The target is TfoX N-terminal domain-containing protein, from Hyphomicrobiales.

Target sequence: MDARQLEAFFAPVLPVRTHRMFGGIGIYDGDAMFALSIGDRVYLKTDDITRPLHAEAGGEPFRIRMRGVLRETSYWSFPDGALTDAGAFAGWIALAREASGRAAARKLRPRASPSPAHPR

Starting design, a nanobody numbered sequentially along its chain: QVQLVESGGGLVQAGGSLTLSCVASGRTSNVRAMGWFRQAPGKEREFVAAISWSDGSTNYADSVKGRFTISRDDAKNTVYLQMNSLKPEETAVYYCAATPFTKGPSREKYYIYWGQGTQVTVSS

Folding the sequences together gives this model.
Amino acid sequence: MDARQLEAFFAPVLPVRTHRMFGGIGIYDGDAMFALSIGDRVYLKTDDITRPLHAEAGGEPFRIRMRGVLRETSYWSFPDGALTDAGAFAGWIALAREASGRAAARKLRPRASPSPAHPR
Amino acid sequence: QVQLVESGGGLVQAGGSLTLSCVASGRTSNVRAMGWFRQAPGKEREFVAAISWSDGSTNYADSVKGRFTISRDDAKNTVYLQMNSLKPEETAVYYCAATPFTKGPSREKYYIYWGQGTQVTVSS
């Protein structure tokens, strides 16, 4: 899918920005990437909270080959039936945006306070 | 982007009644069901009741069947929980929650929108 097709694909739920990446297209809500397009498929950002929901509903992880080994990514397919149910479609996108937001918030967190050698 | 605001909590005597309200705002067209969960001190949060937005079907925890009634007002995007014959062990924080999914209306992990909770205290 190209950038225009992806913008149209997400338009029922939100306006998105796209950015070309290695092997695909990243899909962004503002500065936070929440989806990844590879070929004709769209994968949604997951984390430890949302991944079990994807797995239970029949979603599958996008896998990359690294040094001859397939590794699961945090990006998972839309579960079965999600593309034909507007509520489910919006719901899985909302979960992906939440997972992306949690990941972004973790990167902005200050480091834990240092040892007593650095008083505040 | 769905905001939920609970109201109607308070102190009530055992055997008494109380009505909780929850107003939904924002992208409410994404909501498929709304429900109530509760958390008593030192316990895990548990399902109480839910109502489907599409067909109005209801689900209740076994412990509240026959005493609690969930209802909705579509014009106000509001869900009500009528609680009758209240017991002291039902003292808890009651949370309104909403889900974009049609599956598992009693399963907490499908609820992605949550209110801040309202305290219900049932005195003996």

Both the structures and the outcomes below come from computation; nobody has measured binding in the laboratory.

## Variant 1: K109E

The first change is in CDR3, the longest of the three loops a nanobody uses to recognize its target. K109E replaces a positively charged lysine with a negatively charged glutamate. What K109 touches cannot be said, because the model does not place the starting design on the target with any confidence.

The change is predicted to improve binding by a large margin, so E109 is carried forward. The model now settles on a pose, in which the binder's E109 rests against the target's L53. That contact is with a nonpolar side chain and makes no obvious use of the new negative charge, so it does not explain the size of the gain.

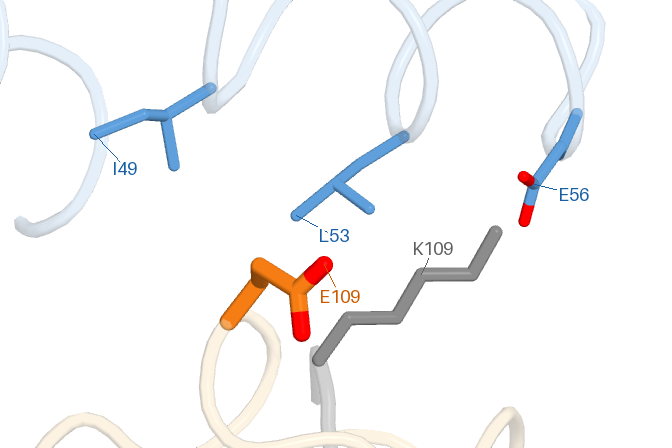
K109E in close-up, with the old side chain gray, the new one orange and the target's I49, L53 and E56 blue. Dashes in these pictures mark polar contacts in a single prediction; the description keeps to bonds found in a majority of the models.

## Variant 2: R32K

R32 sits in CDR1 of the best design so far, which now carries E109. Its positive charge pairs with the negative charge of the target's D85, an attraction called a salt bridge. R32K keeps the positive charge but puts it on a different, slightly smaller side chain.

Predicted affinity decreases sharply, and R32 stays. The model loses its confident placement of the binder, so there are no new contacts to compare. Lysine could in principle pair with D85 as well, so charge alone does not account for this result, and the contacts offer no other reason.

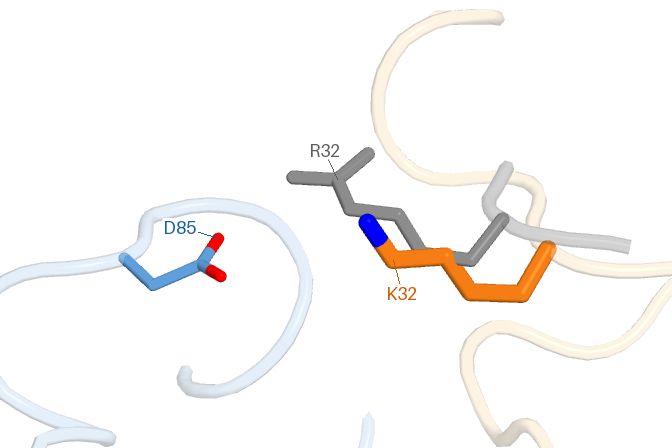
R32K in close-up, with the target's D85.

## Variant 3: K103M

K103 is in CDR3. In the best design so far its side chain hydrogen-bonds to the backbone of the target's E56. K103M swaps it for methionine, which is also long and flexible but carries no charge.

This change is predicted to be strongly deleterious, and K103 is kept. No reliable pose comes back for the variant. A likely reason is polarity: methionine's side chain cannot replace the hydrogen bond that lysine makes.

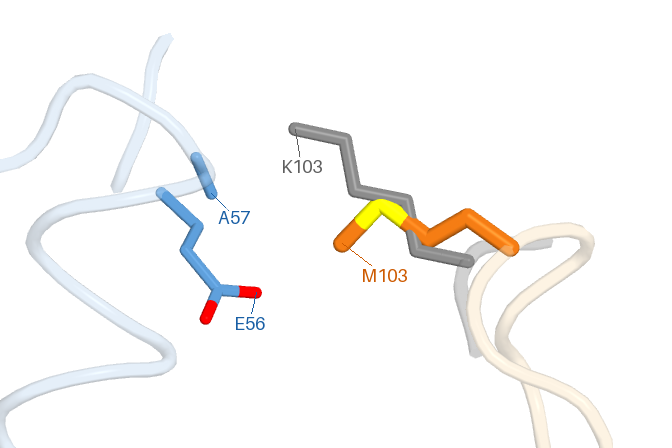
K103M laid onto the earlier design's pose, with the target's E56 and A57.

## Variant 4: R107T

Further along CDR3, R107 forms a salt bridge with the side chain of the target's E56. R107T puts a threonine there, which is shorter and uncharged, though still polar.

The variant is predicted to bind far less well than the best design so far, so R107 remains. Once again the model cannot settle on where the binder sits. The probable cause is the lost positive charge: threonine can form hydrogen bonds, but it cannot make a salt bridge with a glutamate.

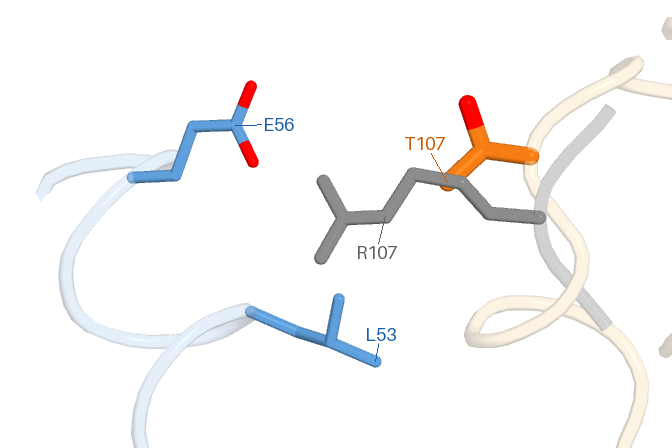
R107T in close-up, with the target's L53 and E56.

## Variant 5: N30A

N30 belongs to CDR1, two positions before R32. It lies against the target's G87, a residue with no side chain beyond a hydrogen atom. N30A trims the asparagine to a small, nonpolar alanine.

The change is predicted to be neutral, with no clear difference from the best design so far, and N30 is retained. A30 keeps only a faint contact with G87. Asparagine's polar group was making no recorded hydrogen bond to the target, which may be why removing it costs so little.

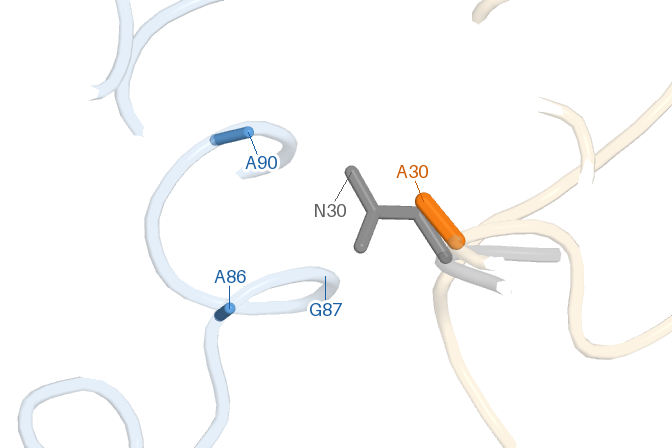
N30A in close-up, with the target's A86, G87 and A90.

## Variant 6: I112K

I112 lies near the end of CDR3, where it contacts the target's A94 and L95. All three residues are nonpolar. I112K introduces a longer side chain with a positive charge at its tip.

Predicted affinity falls steeply, and the best design so far keeps its isoleucine. The variant has no dependable pose. The likely problem is charge: lysine is poorly suited to a nonpolar surface, where it would have to give up favorable contact with water.

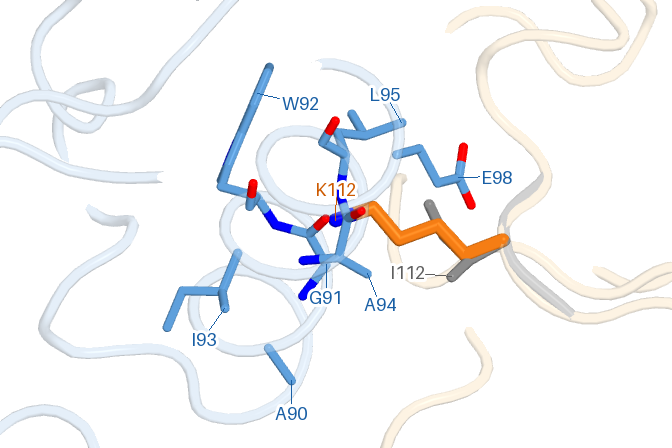
I112K laid onto the earlier design's pose, with the target's A90, G91, W92, I93, A94, L95 and E98.

## Variant 7: F101M

F101, in CDR3, reaches three neighboring target residues: G91, W92 and L95. It brings a flat aromatic ring to a mostly nonpolar patch. F101M keeps the nonpolar character but exchanges the ring for a flexible chain.

The model predicts a large loss of binding, so F101 stays in place. With methionine the complex is no longer placed confidently. Since both residues are nonpolar, greasiness by itself seems not to be enough here; the loss of the aromatic ring is the likelier reason.

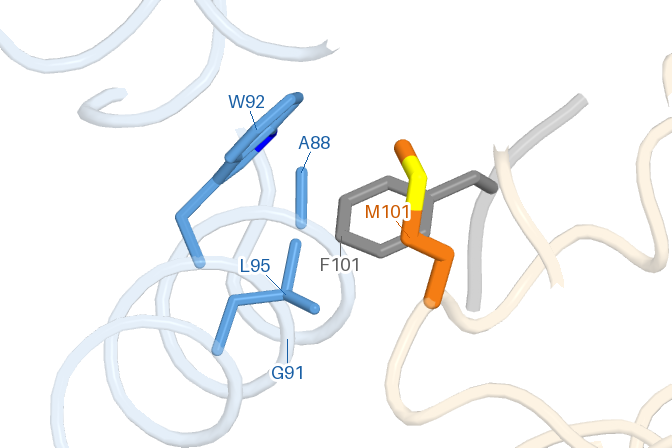
F101M in close-up, with the target's A88, G91, W92 and L95.

## Variant 8: P100V

Next to F101 is P100, which sits against the target's G87. P100V substitutes valine, another nonpolar residue of moderate size, but without proline's ring.

This is predicted to impair binding severely, and the best design so far is left unchanged. The model gives no trustworthy position for the variant, hence no valine contacts to examine. The two side chains are alike in polarity and not far apart in size, so the contacts do not explain why the change costs so much.

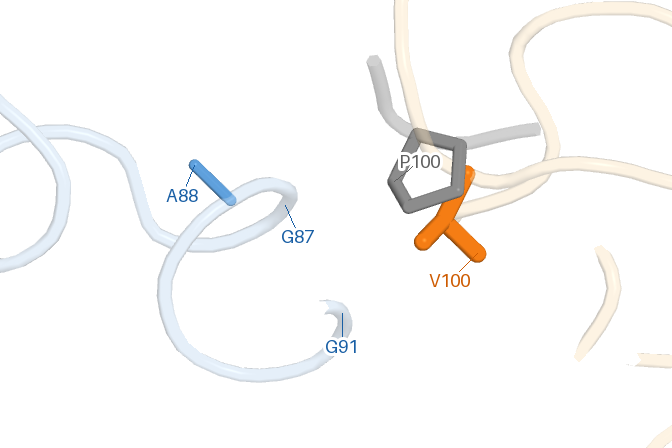
P100V in close-up, with the target's G87, A88 and G91.

## Variant 9: Y110W

Y110 does two jobs from CDR3. It lies against the target's nonpolar L53, and it hydrogen-bonds to the target's E56. Y110W keeps an aromatic side chain but makes it larger and removes tyrosine's hydroxyl group.

Predicted affinity drops by a wide margin, and Y110 is kept. A confident pose is missing here too. The change in polar groups is a plausible reason, since tryptophan lacks the hydroxyl, although its greater bulk could also matter.

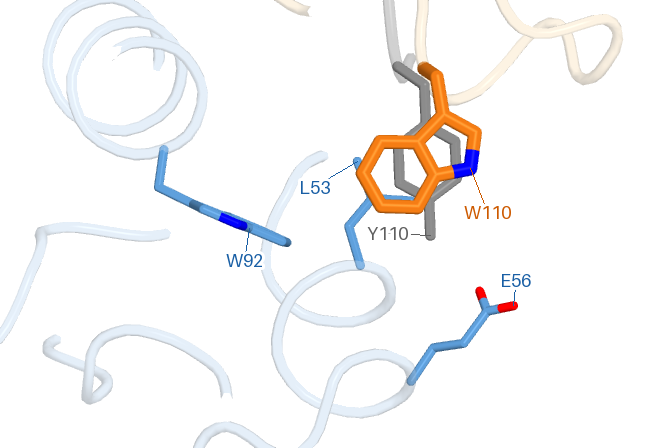
Y110W in close-up, with the target's L53, E56 and W92.

## Variant 10: F101R

This change returns to F101, which still contacts the target's G91, W92 and L95 in the best design so far. F101R replaces the aromatic ring with a long, positively charged side chain.

The change is predicted to be highly deleterious, so phenylalanine holds its place. The model again finds no confident arrangement. Arginine removes the ring, as methionine did, and also brings a charge to a largely nonpolar patch; either effect could contribute, and the two cannot be separated here.

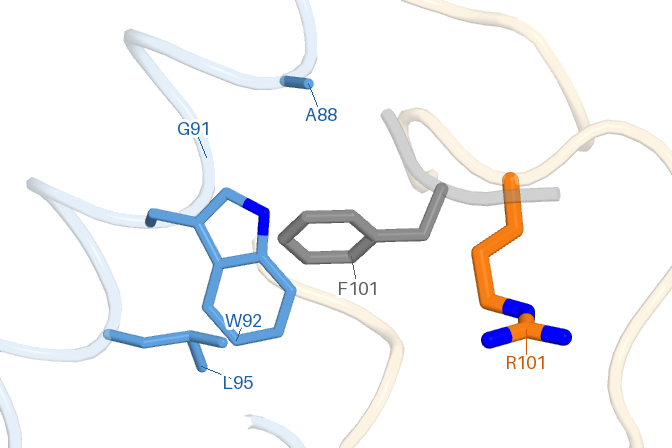
F101R laid onto the earlier design's pose, with the target's A88, G91, W92 and L95.

## Variant 11: N30H

Back in CDR1, N30 rests on the target's G87. N30H puts in histidine, which is larger than asparagine and has a ring, yet remains polar.

The variant is predicted to improve binding plainly, and H30 joins E109 in the best design so far. The new side chain touches the target's A86 as well as G87. Size is the simplest explanation: histidine can cover more of this surface than asparagine does. That also fits the earlier alanine, which is smaller and brought no gain.

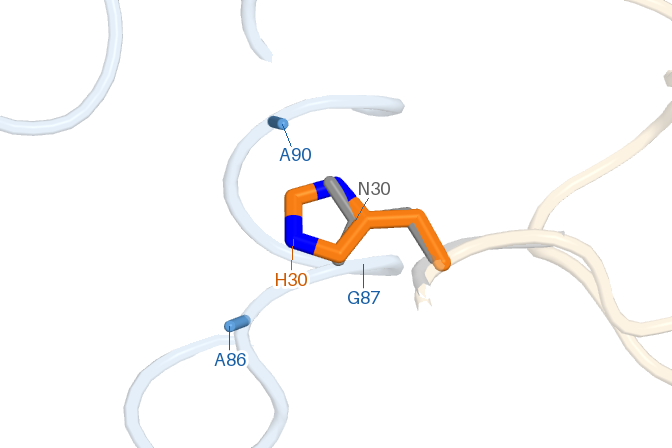
N30H in close-up, with the target's A86, G87 and A90.

## Variant 12: R32V

With H30 in place, R32 still forms its salt bridge with the target's D85. R32V replaces it with valine, which is shorter, nonpolar and uncharged.

Binding is predicted to become much weaker, and the best design so far retains R32. The model has no confident pose to offer. The probable reason is the missing positive charge, which leaves the target's D85 without its partner.

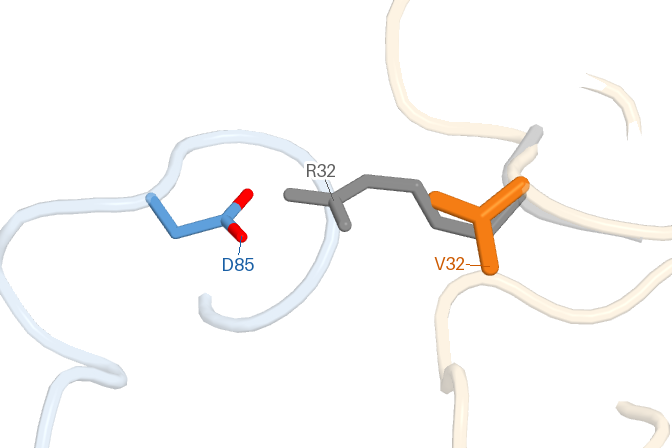
R32V laid onto the earlier design's pose, with the target's D85.

## Variant 13: Y110W

The same change at Y110 is now made alongside H30. As before, the tyrosine lies against the target's L53 and hydrogen-bonds to its E56.

Predicted affinity decreases, clearly but less drastically than when N30 was present, and Y110 stays. This time the model does place the variant. W110 keeps the contact with L53 and gains one with the target's W92, but the hydrogen bond to E56 is gone. Losing that polar interaction is the likely cost, and the extra aromatic contact does not appear to make up for it.

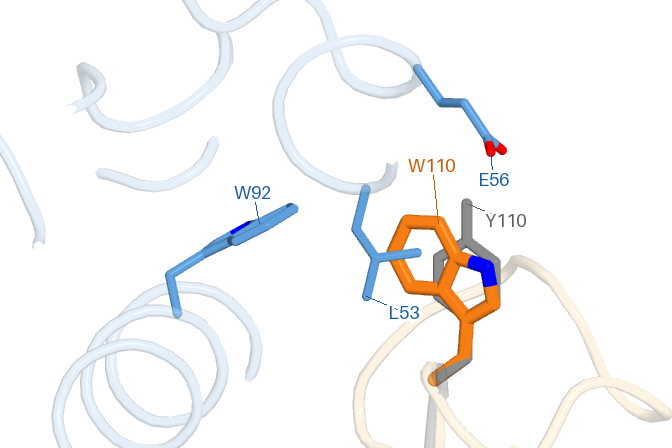
Y110W with the old binder laid onto the new pose, showing the target's L53, E56 and W92.

## Variant 14: H30L

H30 contacts the target's A86 and G87. H30L replaces it with leucine, which is nonpolar and has no ring. Both target residues are small, and A86 is itself nonpolar.

The change is predicted to be strongly deleterious, so the best design so far keeps H30. Yet L30 is modelled touching the same two residues, A86 and G87. The contacts therefore do not explain the loss, which is a useful reminder that matching a list of neighbors does not guarantee a matching prediction.

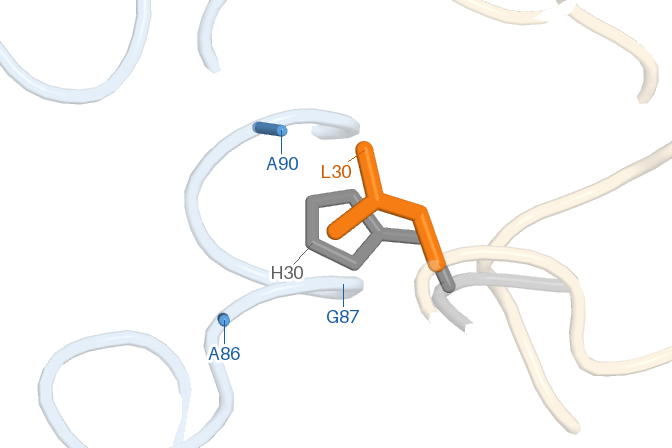
H30L in close-up, with the target's A86, G87 and A90.

## Variant 15: I112W

In the best design so far, I112 contacts the target's L95. I112W stays nonpolar for the most part but is much bulkier, with a large aromatic ring system in place of a compact branched chain.

A large drop in predicted affinity follows, and isoleucine is kept. The model can no longer place the binder reliably. Size is the likely difficulty: tryptophan may need more room than this part of the interface provides.

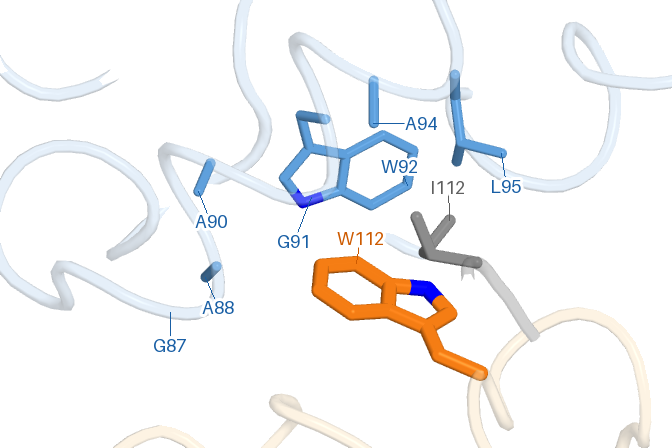
I112W in close-up, with the target's G87, A88, A90, G91, W92, A94 and L95.

## Variant 16: P100H

P100 still sits against the target's G87. P100H trades the nonpolar proline for a polar histidine that is capable of hydrogen bonding.

The variant is predicted to bind far more weakly, and P100 remains. On paper the new contacts look richer: the side chain of H100 hydrogen-bonds to the backbone of the target's G87 and also touches A90 and G91. These gains do not explain the outcome; whatever is lost lies outside the contacts listed for this residue.

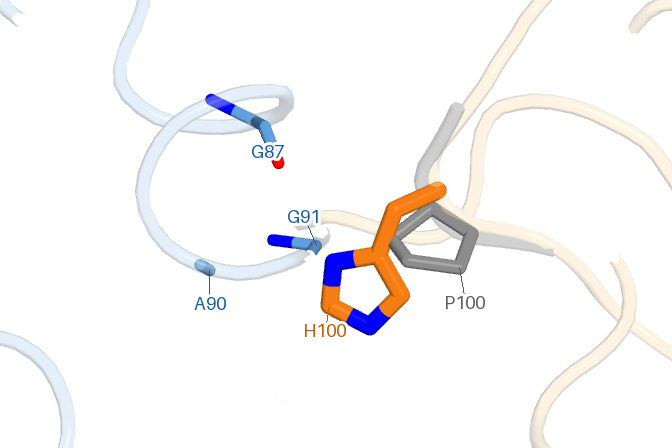
P100H with the old binder laid onto the new pose, showing the target's G87, A90 and G91.

## Variant 17: R32K

R32K also gets a second trial, now with H30 beside it instead of N30. R32 pairs with the target's D85, and lysine again offers the same positive charge on a somewhat smaller side chain.

Here the change is predicted to be beneficial, a clear improvement, and K32 is carried forward. K32 forms a salt bridge with D85, just as R32 did. The preserved charge can explain why lysine is tolerated, but not why it is preferred. The opposite result with N30 suggests that the effect of this change depends on the residue at position 30.

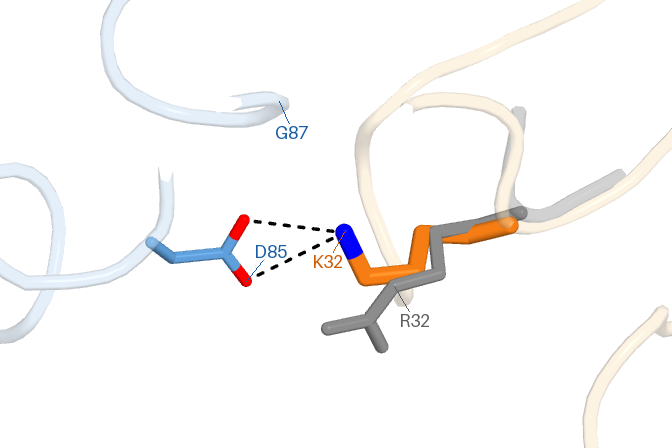
R32K in close-up, with the target's D85 and G87.

## The final design and what this target wants

The last variant is the best design overall. It differs from the start by K109E, N30H and R32K, and its predicted affinity is far higher, with a confidently modelled interface.

Final design: QVQLVESGGGLVQAGGSLTLSCVASGRTSHVKAMGWFRQAPGKEREFVAAISWSDGSTNYADSVKGRFTISRDDAKNTVYLQMNSLKPEETAVYYCAATPFTKGPSREEYYIYWGQGTQVTVSS

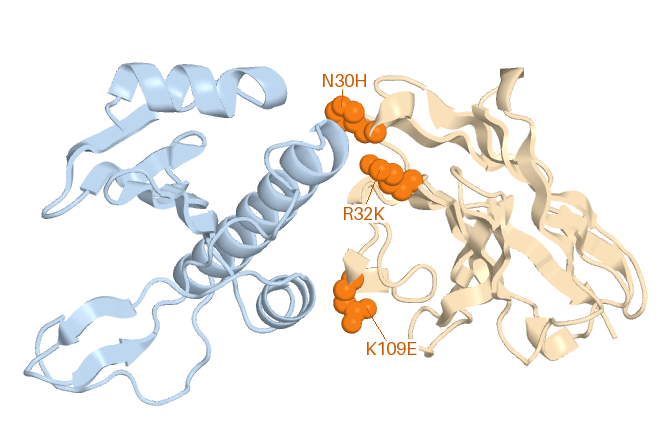
The whole final complex, with the target pale blue, the binder pale orange, and the side chains that differ from the start as orange spheres.

The predictions favor a binder that meets two kinds of surface. One is acidic: the target's D85 and E56. Position 32 needs a positive charge for D85. Lysine is preferred beside H30, though it fared badly beside N30, and uncharged valine is best avoided. At position 107, arginine pairs with E56, and threonine is a poor substitute. Position 103 favors lysine over methionine, although its hydrogen bond to the backbone of E56 is not among the final design's listed contacts.

The other surface is largely nonpolar, running along the target from A86 to L95, with L53 nearby. F101 is central, touching A88, G91, W92 and L95; the predictions favor its aromatic ring over a flexible or charged chain. Position 112 favors a mid-sized nonpolar residue against L95, neither charged nor very bulky. Position 110 favors tyrosine, which combines contact with L53 and a hydrogen bond to E56; tryptophan fell short in both trials.

Some preferences are clearer than their causes. P100 is favored over both valine and histidine, and H30 over leucine, without an explanation in the contacts. E109 is strongly favored over lysine, but its contact with L53 does not say why. R27, whose side chain hydrogen-bonds to the backbone of the target's P12, was never varied, so its importance remains untested.